Interviewer: The binder covers a patch of precorrin methylase from Paracoccus where helices, strands and loops meet, with several arginines and histidines among them.

The target's sequence is: MRVAGIGFRHAATLTSLYDALVRAGQCDAIATSHLKANARIIQDLAQQLGLPLLGVDVRDITTPTRSPHVLRLYHTGSVSEAAALAALAPGGRIVVGRMTSSDHMATAAIAQGDLL

The starting minibinder, 67 residues long, is: SEEEMLEEALQELFNKGEISKEDFDWAMNNKEEVLQEPQKGGDGIDFEDLSFEERKILVKSIIEDRQ

Predicted starting complex, target first:
Amino acid sequence: MRVAGIGFRHAATLTSLYDALVRAGQCDAIATSHLKANARIIQDLAQQLGLPLLGVDVRDITTPTRSPHVLRLYHTGSVSEAAALAALAPGGRIVVGRMTSSDHMATAAIAQGDLL
Amino acid sequence: SEEEMLEEALQELFNKGEISKEDFDWAMNNKEEVLQEPQKGGDGIDFEDLSFEERKILVKSIIEDRQ
């Protein structure tokens, strides 16, 4: 099971999300912060791809990417990597590290494991 | 606005002694640069979505990393 974790800004468009996700690769489900899971653009992405969307808590998750501000704010190094891992049972691992859309408005990462 | 939210966070950090006068003055004169810094991280942090406490954490982090 491959989960794509997605982070995005208010200025992101559906194209931004799709761009980041294509850079990350194939996935079976999409996860994002539960604080943003109700945003229209992430729901539209999931609907167009025909994939389930999971809202997850991204805080306090150790990630390969270690961004300083994200670490200080959420105690995780990457929102996209944390979202991917948080959707999986213990033992999940990042298989594609954080990819950034060309407009810098969205990120995506892929984790592999078993769904919760 | 984001600038007003930034000014509020800066004022509180300064009043509590968490940032120096030098850092406070720099940030107040460079608000655009401070507001752009979360975008460089790439993970989609929108300043206006943060709580006041979270905004203080982020602003202090940006100031500390400049040094």

What kind of evidence do we have?

Designer: Structures and outcomes alike come from computation, not laboratory measurement. Every swap is in the binder, and each design is built on the running best and compared with it.

Interviewer: What happens with serine in place of Glu37 and aspartate in place of Ser61?

Designer: Predicted affinity falls, so the starting design stays. Ser61 hydrogen-bonds to target His69 and Arg72, while Glu37 only grazes that histidine. The new design has no reliable docked structure, leaving the cause open.

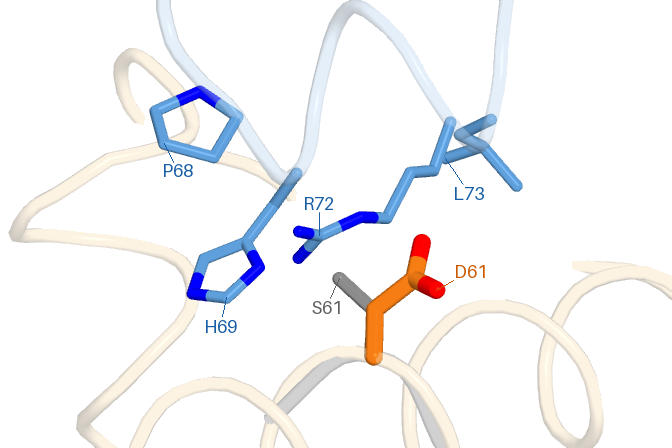
Aspartate in place of Ser61, overlaid on the earlier pose near target His69 and Arg72, with the old side chain gray, the new orange and target residues blue. Throughout, dashed lines are the polar contacts of just the one model drawn; the text follows the consensus of the predictions, so the two can differ.

Interviewer: And alanine in place of Asp43, with proline in place of Asp46?

Designer: Predicted binding is much weaker. Asp43 forms a salt bridge with target Arg98, and Asp46 with target Arg9 and Lys36. The new pose is uncertain, but removing both charges probably suits this basic surface poorly.

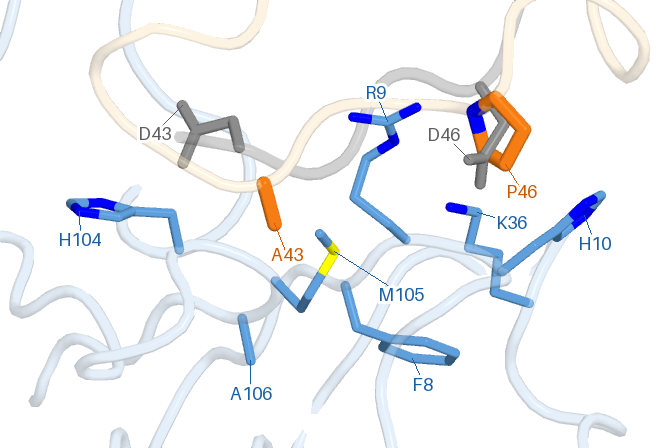
Alanine in place of Asp43 and proline in place of Asp46, overlaid on the earlier pose near target Arg9, His10 and Lys36.

Interviewer: What about valine in place of Gln39 and methionine in place of Gly44?

Designer: Predicted affinity rises sharply, making this the running best. Valine rests against target Arg9, as glutamine does. Where glycine offers only a backbone hydrogen bond, methionine nestles among target Gly7, Phe8, Arg9, Val79, Met105, Ala106 and Thr107. Filling that pocket probably outweighs some contacts lost by binder Asp43, though neither swap is tested alone.

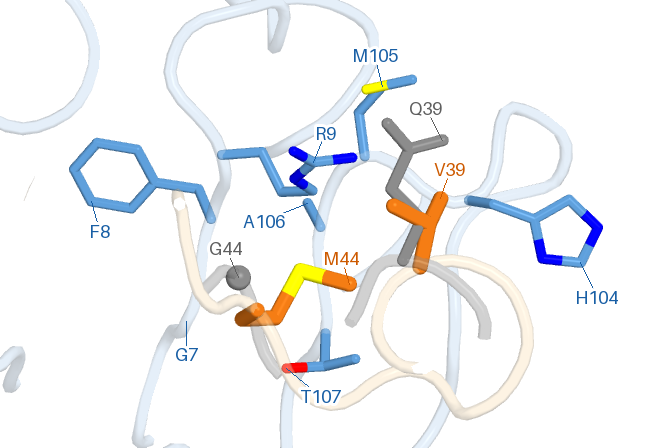
Methionine in place of Gly44 and valine in place of Gln39, with target Phe8, Arg9 and Met105.

Interviewer: Glutamate in place of Asp43, phenylalanine in place of Glu54 and methionine in place of Ile57?

Designer: Together they are predicted to destabilize the complex. Glutamate hydrogen-bonds to the target backbone at His69 and Val70, and phenylalanine reaches target Tyr74. However, position 57 loses target Arg72, and binder Met44 and Ile45 each lose a packing partner, which may outweigh the gains.

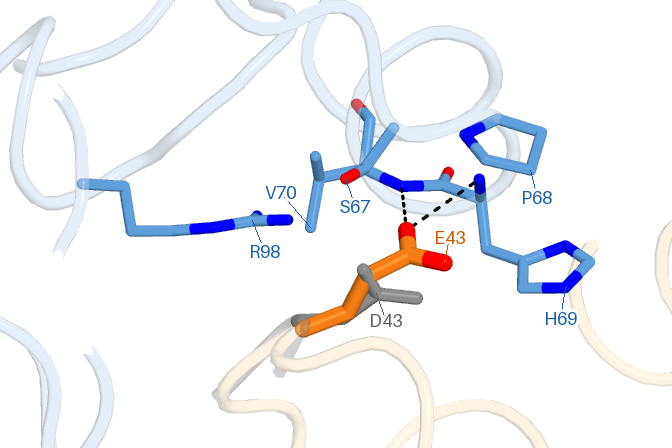
Glutamate in place of Asp43, beside target Ser67, His69 and Val70.

Interviewer: How about serine in place of Gly41, histidine in place of Gly42 and leucine in place of Phe47?

Designer: Predicted binding is stronger, and all three carry forward. Positions 41 and 42 keep their backbone hydrogen bonds to target Arg98, while histidine adds packing and a hydrogen bond with target Thr100. Binder Glu37 also gains a hydrogen bond to target His69. Leucine makes no lasting contact, but the credit cannot be divided.

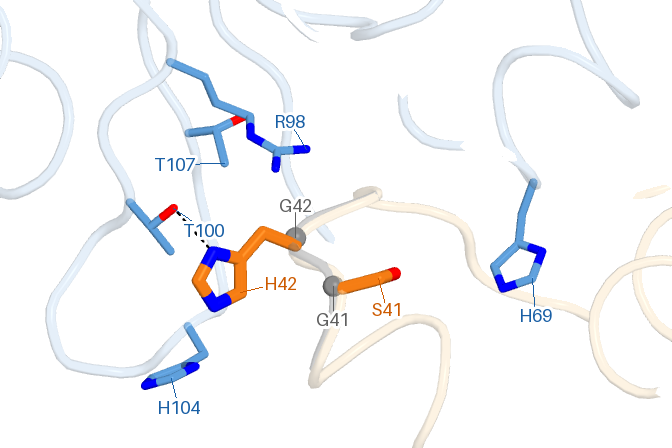
Histidine in place of Gly42 and serine in place of Gly41, near target Arg98 and Thr100.

Interviewer: Glutamine in place of Met44, with glycine in place of Glu54?

Designer: That pair is predicted to diminish binding. Glutamine hydrogen-bonds to the backbone of target His104 but loses target Met105, and glycine gives up most contact with target Leu73. The pocket may prefer a nonpolar occupant, or glycine may loosen the binder's helix.

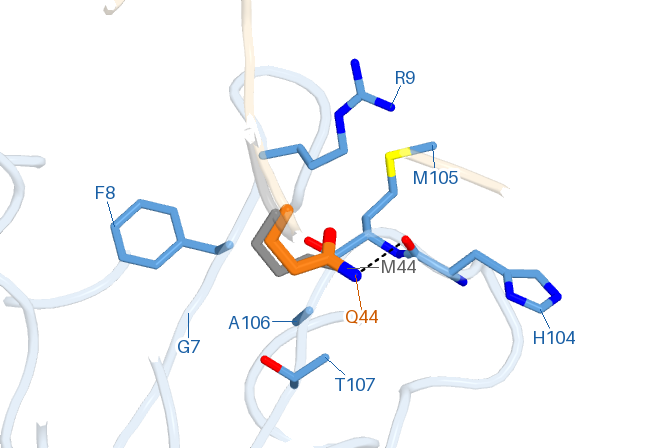
Glutamine in place of Met44, among target Phe8, His104 and Met105.

Interviewer: What comes of alanine in place of Glu37 and isoleucine in place of Asp43?

Designer: Predicted affinity falls steeply. Alanine loses the hydrogen bond to target His69. Isoleucine touches target His69 and Val70, but cannot reproduce aspartate's hydrogen bond to target Ser67 or salt bridge to target Arg98. Binder Ser61 also loses a hydrogen bond, so the combined polar losses are a plausible cause.

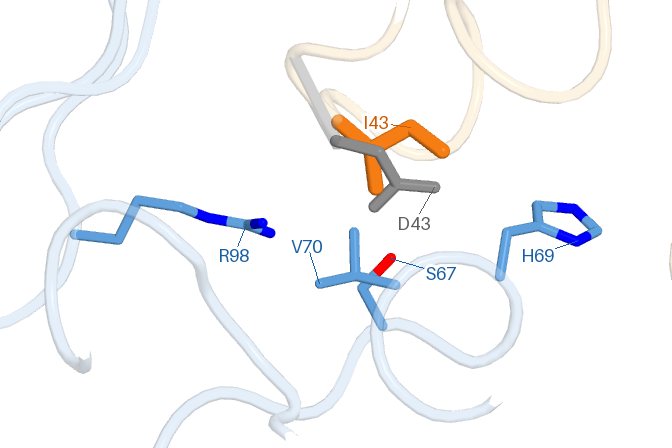
Isoleucine in place of Asp43, with target Ser67, Val70 and Arg98.

Interviewer: Histidine in place of Glu37, glycine in place of Glu48 and phenylalanine in place of Ile62?

Designer: Predicted binding is weaker. Positions 37 and 62 still lie against target His69, but 37 loses its hydrogen bond, and glycine abandons target His10. Binder Asp65 loses its salt bridge too, and new ones elsewhere apparently do not compensate.

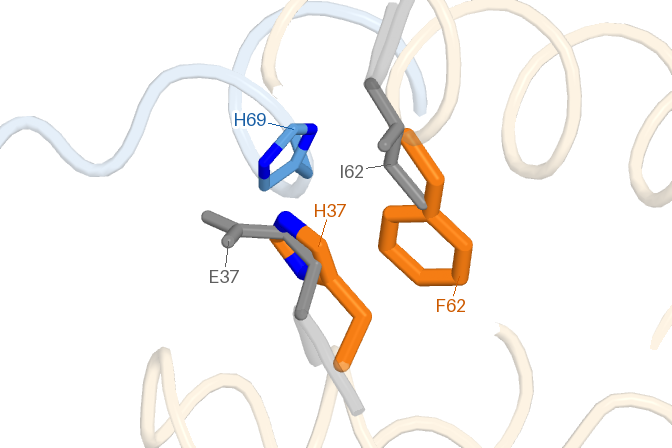
Histidine in place of Glu37 and phenylalanine in place of Ile62, around target His69.

Interviewer: And alanine in place of Asp43, aspartate in place of Glu54 and threonine in place of Ser61?

Designer: These are predicted to destabilize the complex greatly. Alanine cannot make Asp43's polar contacts, and threonine's extra methyl might crowd target His69 and Arg72. Without a dependable pose, both explanations are conjecture.

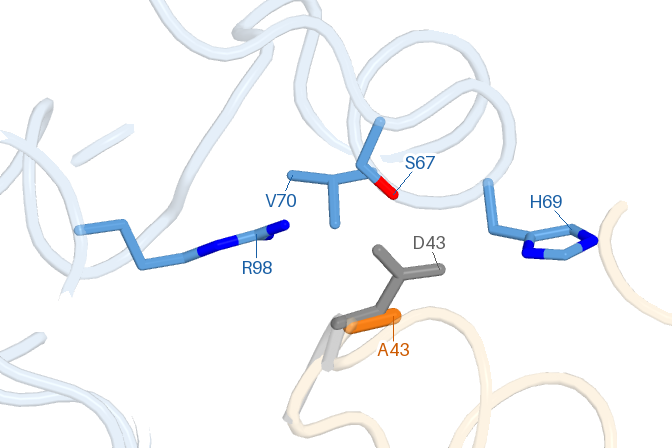
Alanine in place of Asp43, near target Ser67, Val70 and Arg98.

Interviewer: Isoleucine in place of His42, with aspartate in place of Ser61?

Designer: Predicted affinity falls a long way, and the binder's placement is unclear. Isoleucine cannot supply histidine's hydrogen bond to target Thr100. Both designs with Asp61 fare poorly, hinting that it fits badly despite the nearby positive charge of target Arg72.

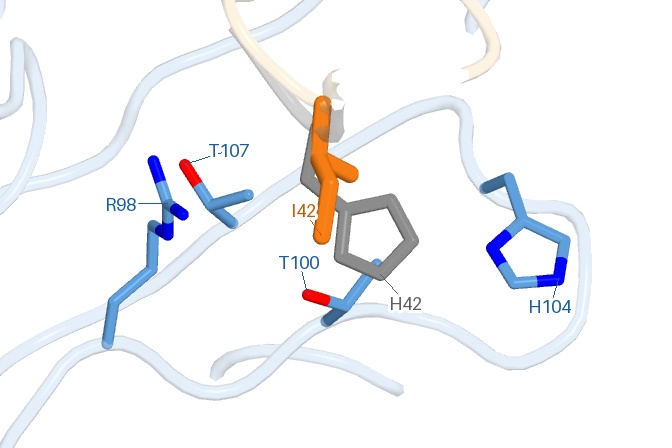
Isoleucine in place of His42, beside target Arg98 and Thr100.

Interviewer: What about tyrosine in place of Glu2, leucine in place of Ile45 and asparagine in place of Ile62?

Designer: Predicted binding is far weaker. In the running best, Ile45 sits against target Val70 and Leu73, Ile62 meets target His69, and Glu2 only brushes target Arg9. Disturbed nonpolar packing is plausible, but no trustworthy structure shows it.

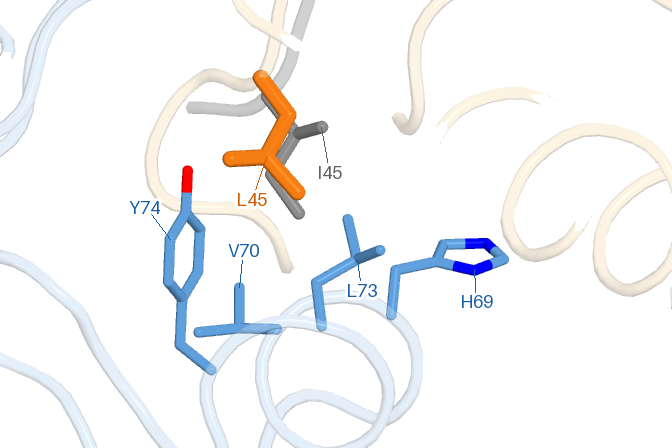
Leucine in place of Ile45, near target Val70 and Leu73.

Interviewer: Phenylalanine in place of His42 and valine in place of Glu54?

Designer: They are predicted to diminish binding severely, with no settled pose. Phenylalanine's ring cannot hydrogen-bond to target Thr100 as histidine's does, and valine may suit the binder helix beside target Leu73 less well than glutamate.

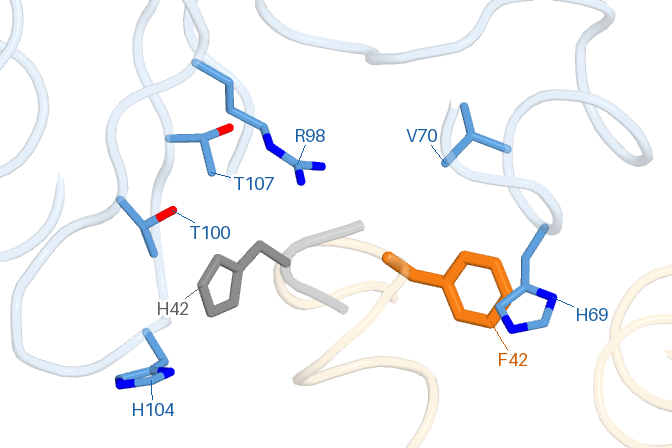
Phenylalanine in place of His42, overlaid on the earlier pose near target Arg98 and Thr100.

Interviewer: How do proline in place of Val39 and glycine in place of His42 fare?

Designer: Predicted affinity falls. Proline contacts target Arg9 more fully than valine, but glycine loses target Thr100 while keeping the backbone bond to target Arg98. Binder Glu37 also parts from target His69. Those losses may explain the decline.

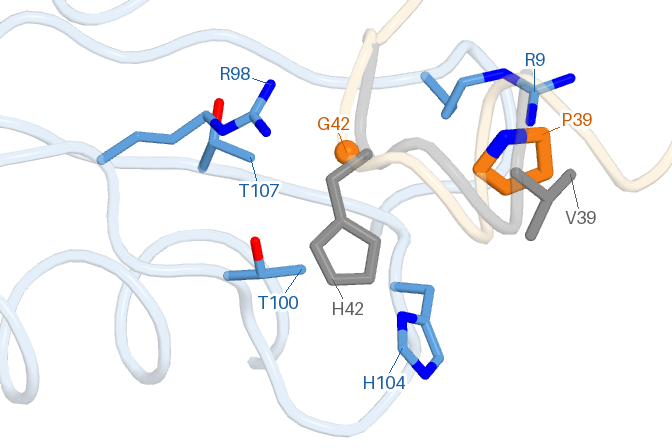
Glycine in place of His42 and proline in place of Val39, with target Arg9, Arg98 and Thr100.

Interviewer: Alanine in place of His42, with glutamate in place of Asp65?

Designer: This pair is predicted to stabilize the complex and joins the running best. Alanine retains the backbone bond to target Arg98 and still touches target Thr100, so histidine's hydrogen bond seems dispensable. The longer glutamate keeps the salt bridge to target Arg72 and adds packing against it. Either swap could drive the gain, which comes despite binder Asp43 losing its salt bridge.

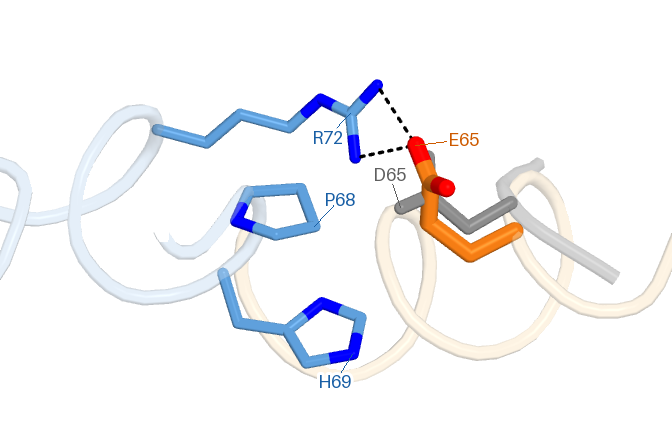
Glutamate in place of Asp65, beside target Pro68, His69 and Arg72.

Interviewer: And glutamine in place of Met44, with methionine in place of Ile45?

Designer: Predicted binding is much weaker. Position 45 keeps its contacts with target Arg9 and Leu73. Glutamine again bonds to target His104, but loses target Val79, Met105 and Lys36, and binder Ser41 loses its backbone bond. Both designs with Gln44 suggest a polar amide suits this pocket poorly, though neither isolates it.

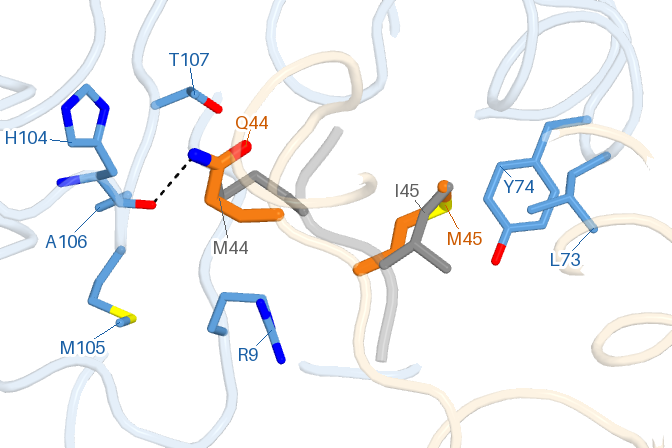
Glutamine in place of Met44 and methionine in place of Ile45, with target Arg9, Leu73 and Met105.

Interviewer: Leucine in place of Asp46 and arginine in place of Ser61?

Designer: Predicted affinity falls sharply, and no convincing pose emerges. Leucine cannot form aspartate's salt bridges to target Arg9 and Lys36, while arginine probably brings unwelcome bulk and positive charge beside target Arg72.

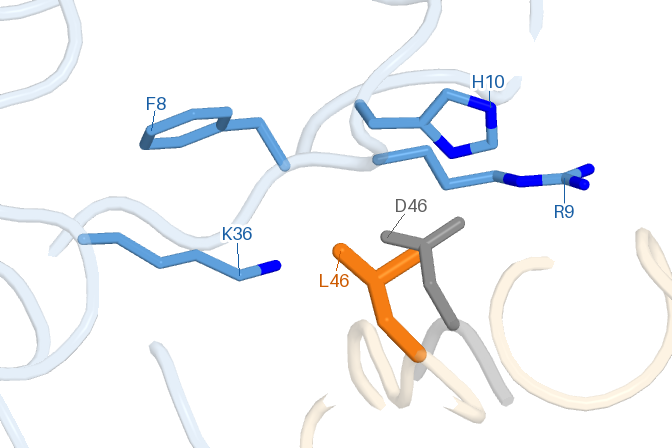
Leucine in place of Asp46, near target Arg9, His10 and Lys36.

Interviewer: What about histidine in place of Asp43, tryptophan in place of Met44 and serine in place of Ile62?

Designer: They are predicted to destabilize the complex severely. Tryptophan may be too bulky for methionine's pocket, and serine offers target His69 less surface than isoleucine. The modelled placement is too uncertain to tell.

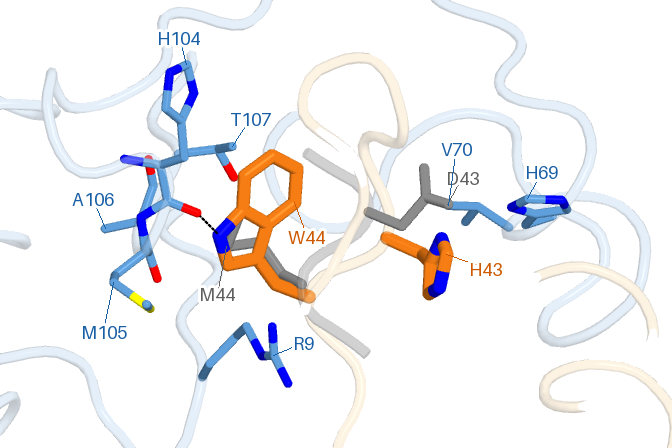
Tryptophan in place of Met44 and histidine in place of Asp43, with target Arg9, Val70 and Met105.

Interviewer: Which design is best overall?

Designer: The one carrying Val39, Ser41, Ala42, Met44, Leu47 and Glu65. Its predicted binding is far stronger than the starting design's, and its interface is modelled with confidence.

Its sequence is: SEEEMLEEALQELFNKGEISKEDFDWAMNNKEEVLQEPVKSADMIDLEDLSFEERKILVKSIIEERQ

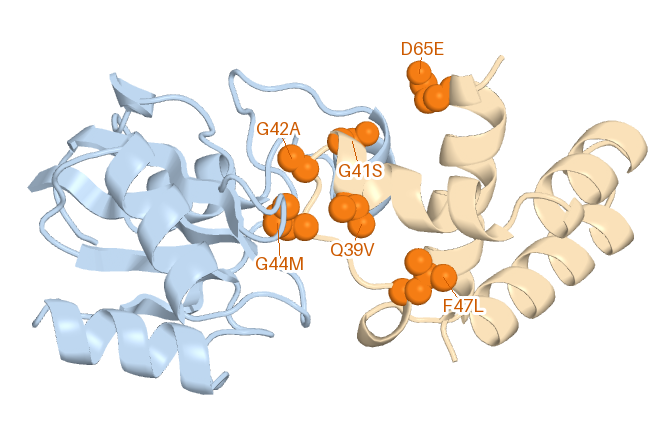
The whole final complex, with the target pale blue, the binder pale orange and side chains that differ from the start as orange spheres.

Interviewer: So what does this target want from a binder?

Designer: In the binder's loop, the predictions favor flexible, nonpolar methionine at 44, filling the pocket by target Phe8 and Met105. They also favor isoleucine at 45 against target Leu73, and aspartate at 46 pairing with target Arg9 and Lys36. Binder positions 41 and 42 hold target Arg98 through their backbone, with alanine or histidine at 42 reaching target Thr100.

Along the binder's last helix, they favor nonpolar side chains at 57 and 62, a small hydrogen-bonding serine at 61 and glutamate at 65, together covering target His69, Arg72 and Leu73.

They disfavor designs that replace the acids at binder positions 37, 43, 46 or 54, or put glutamine or tryptophan at 44, large nonpolar groups at 42, or anything larger than serine at 61. Since the swaps always come in groups, each preference remains an inference.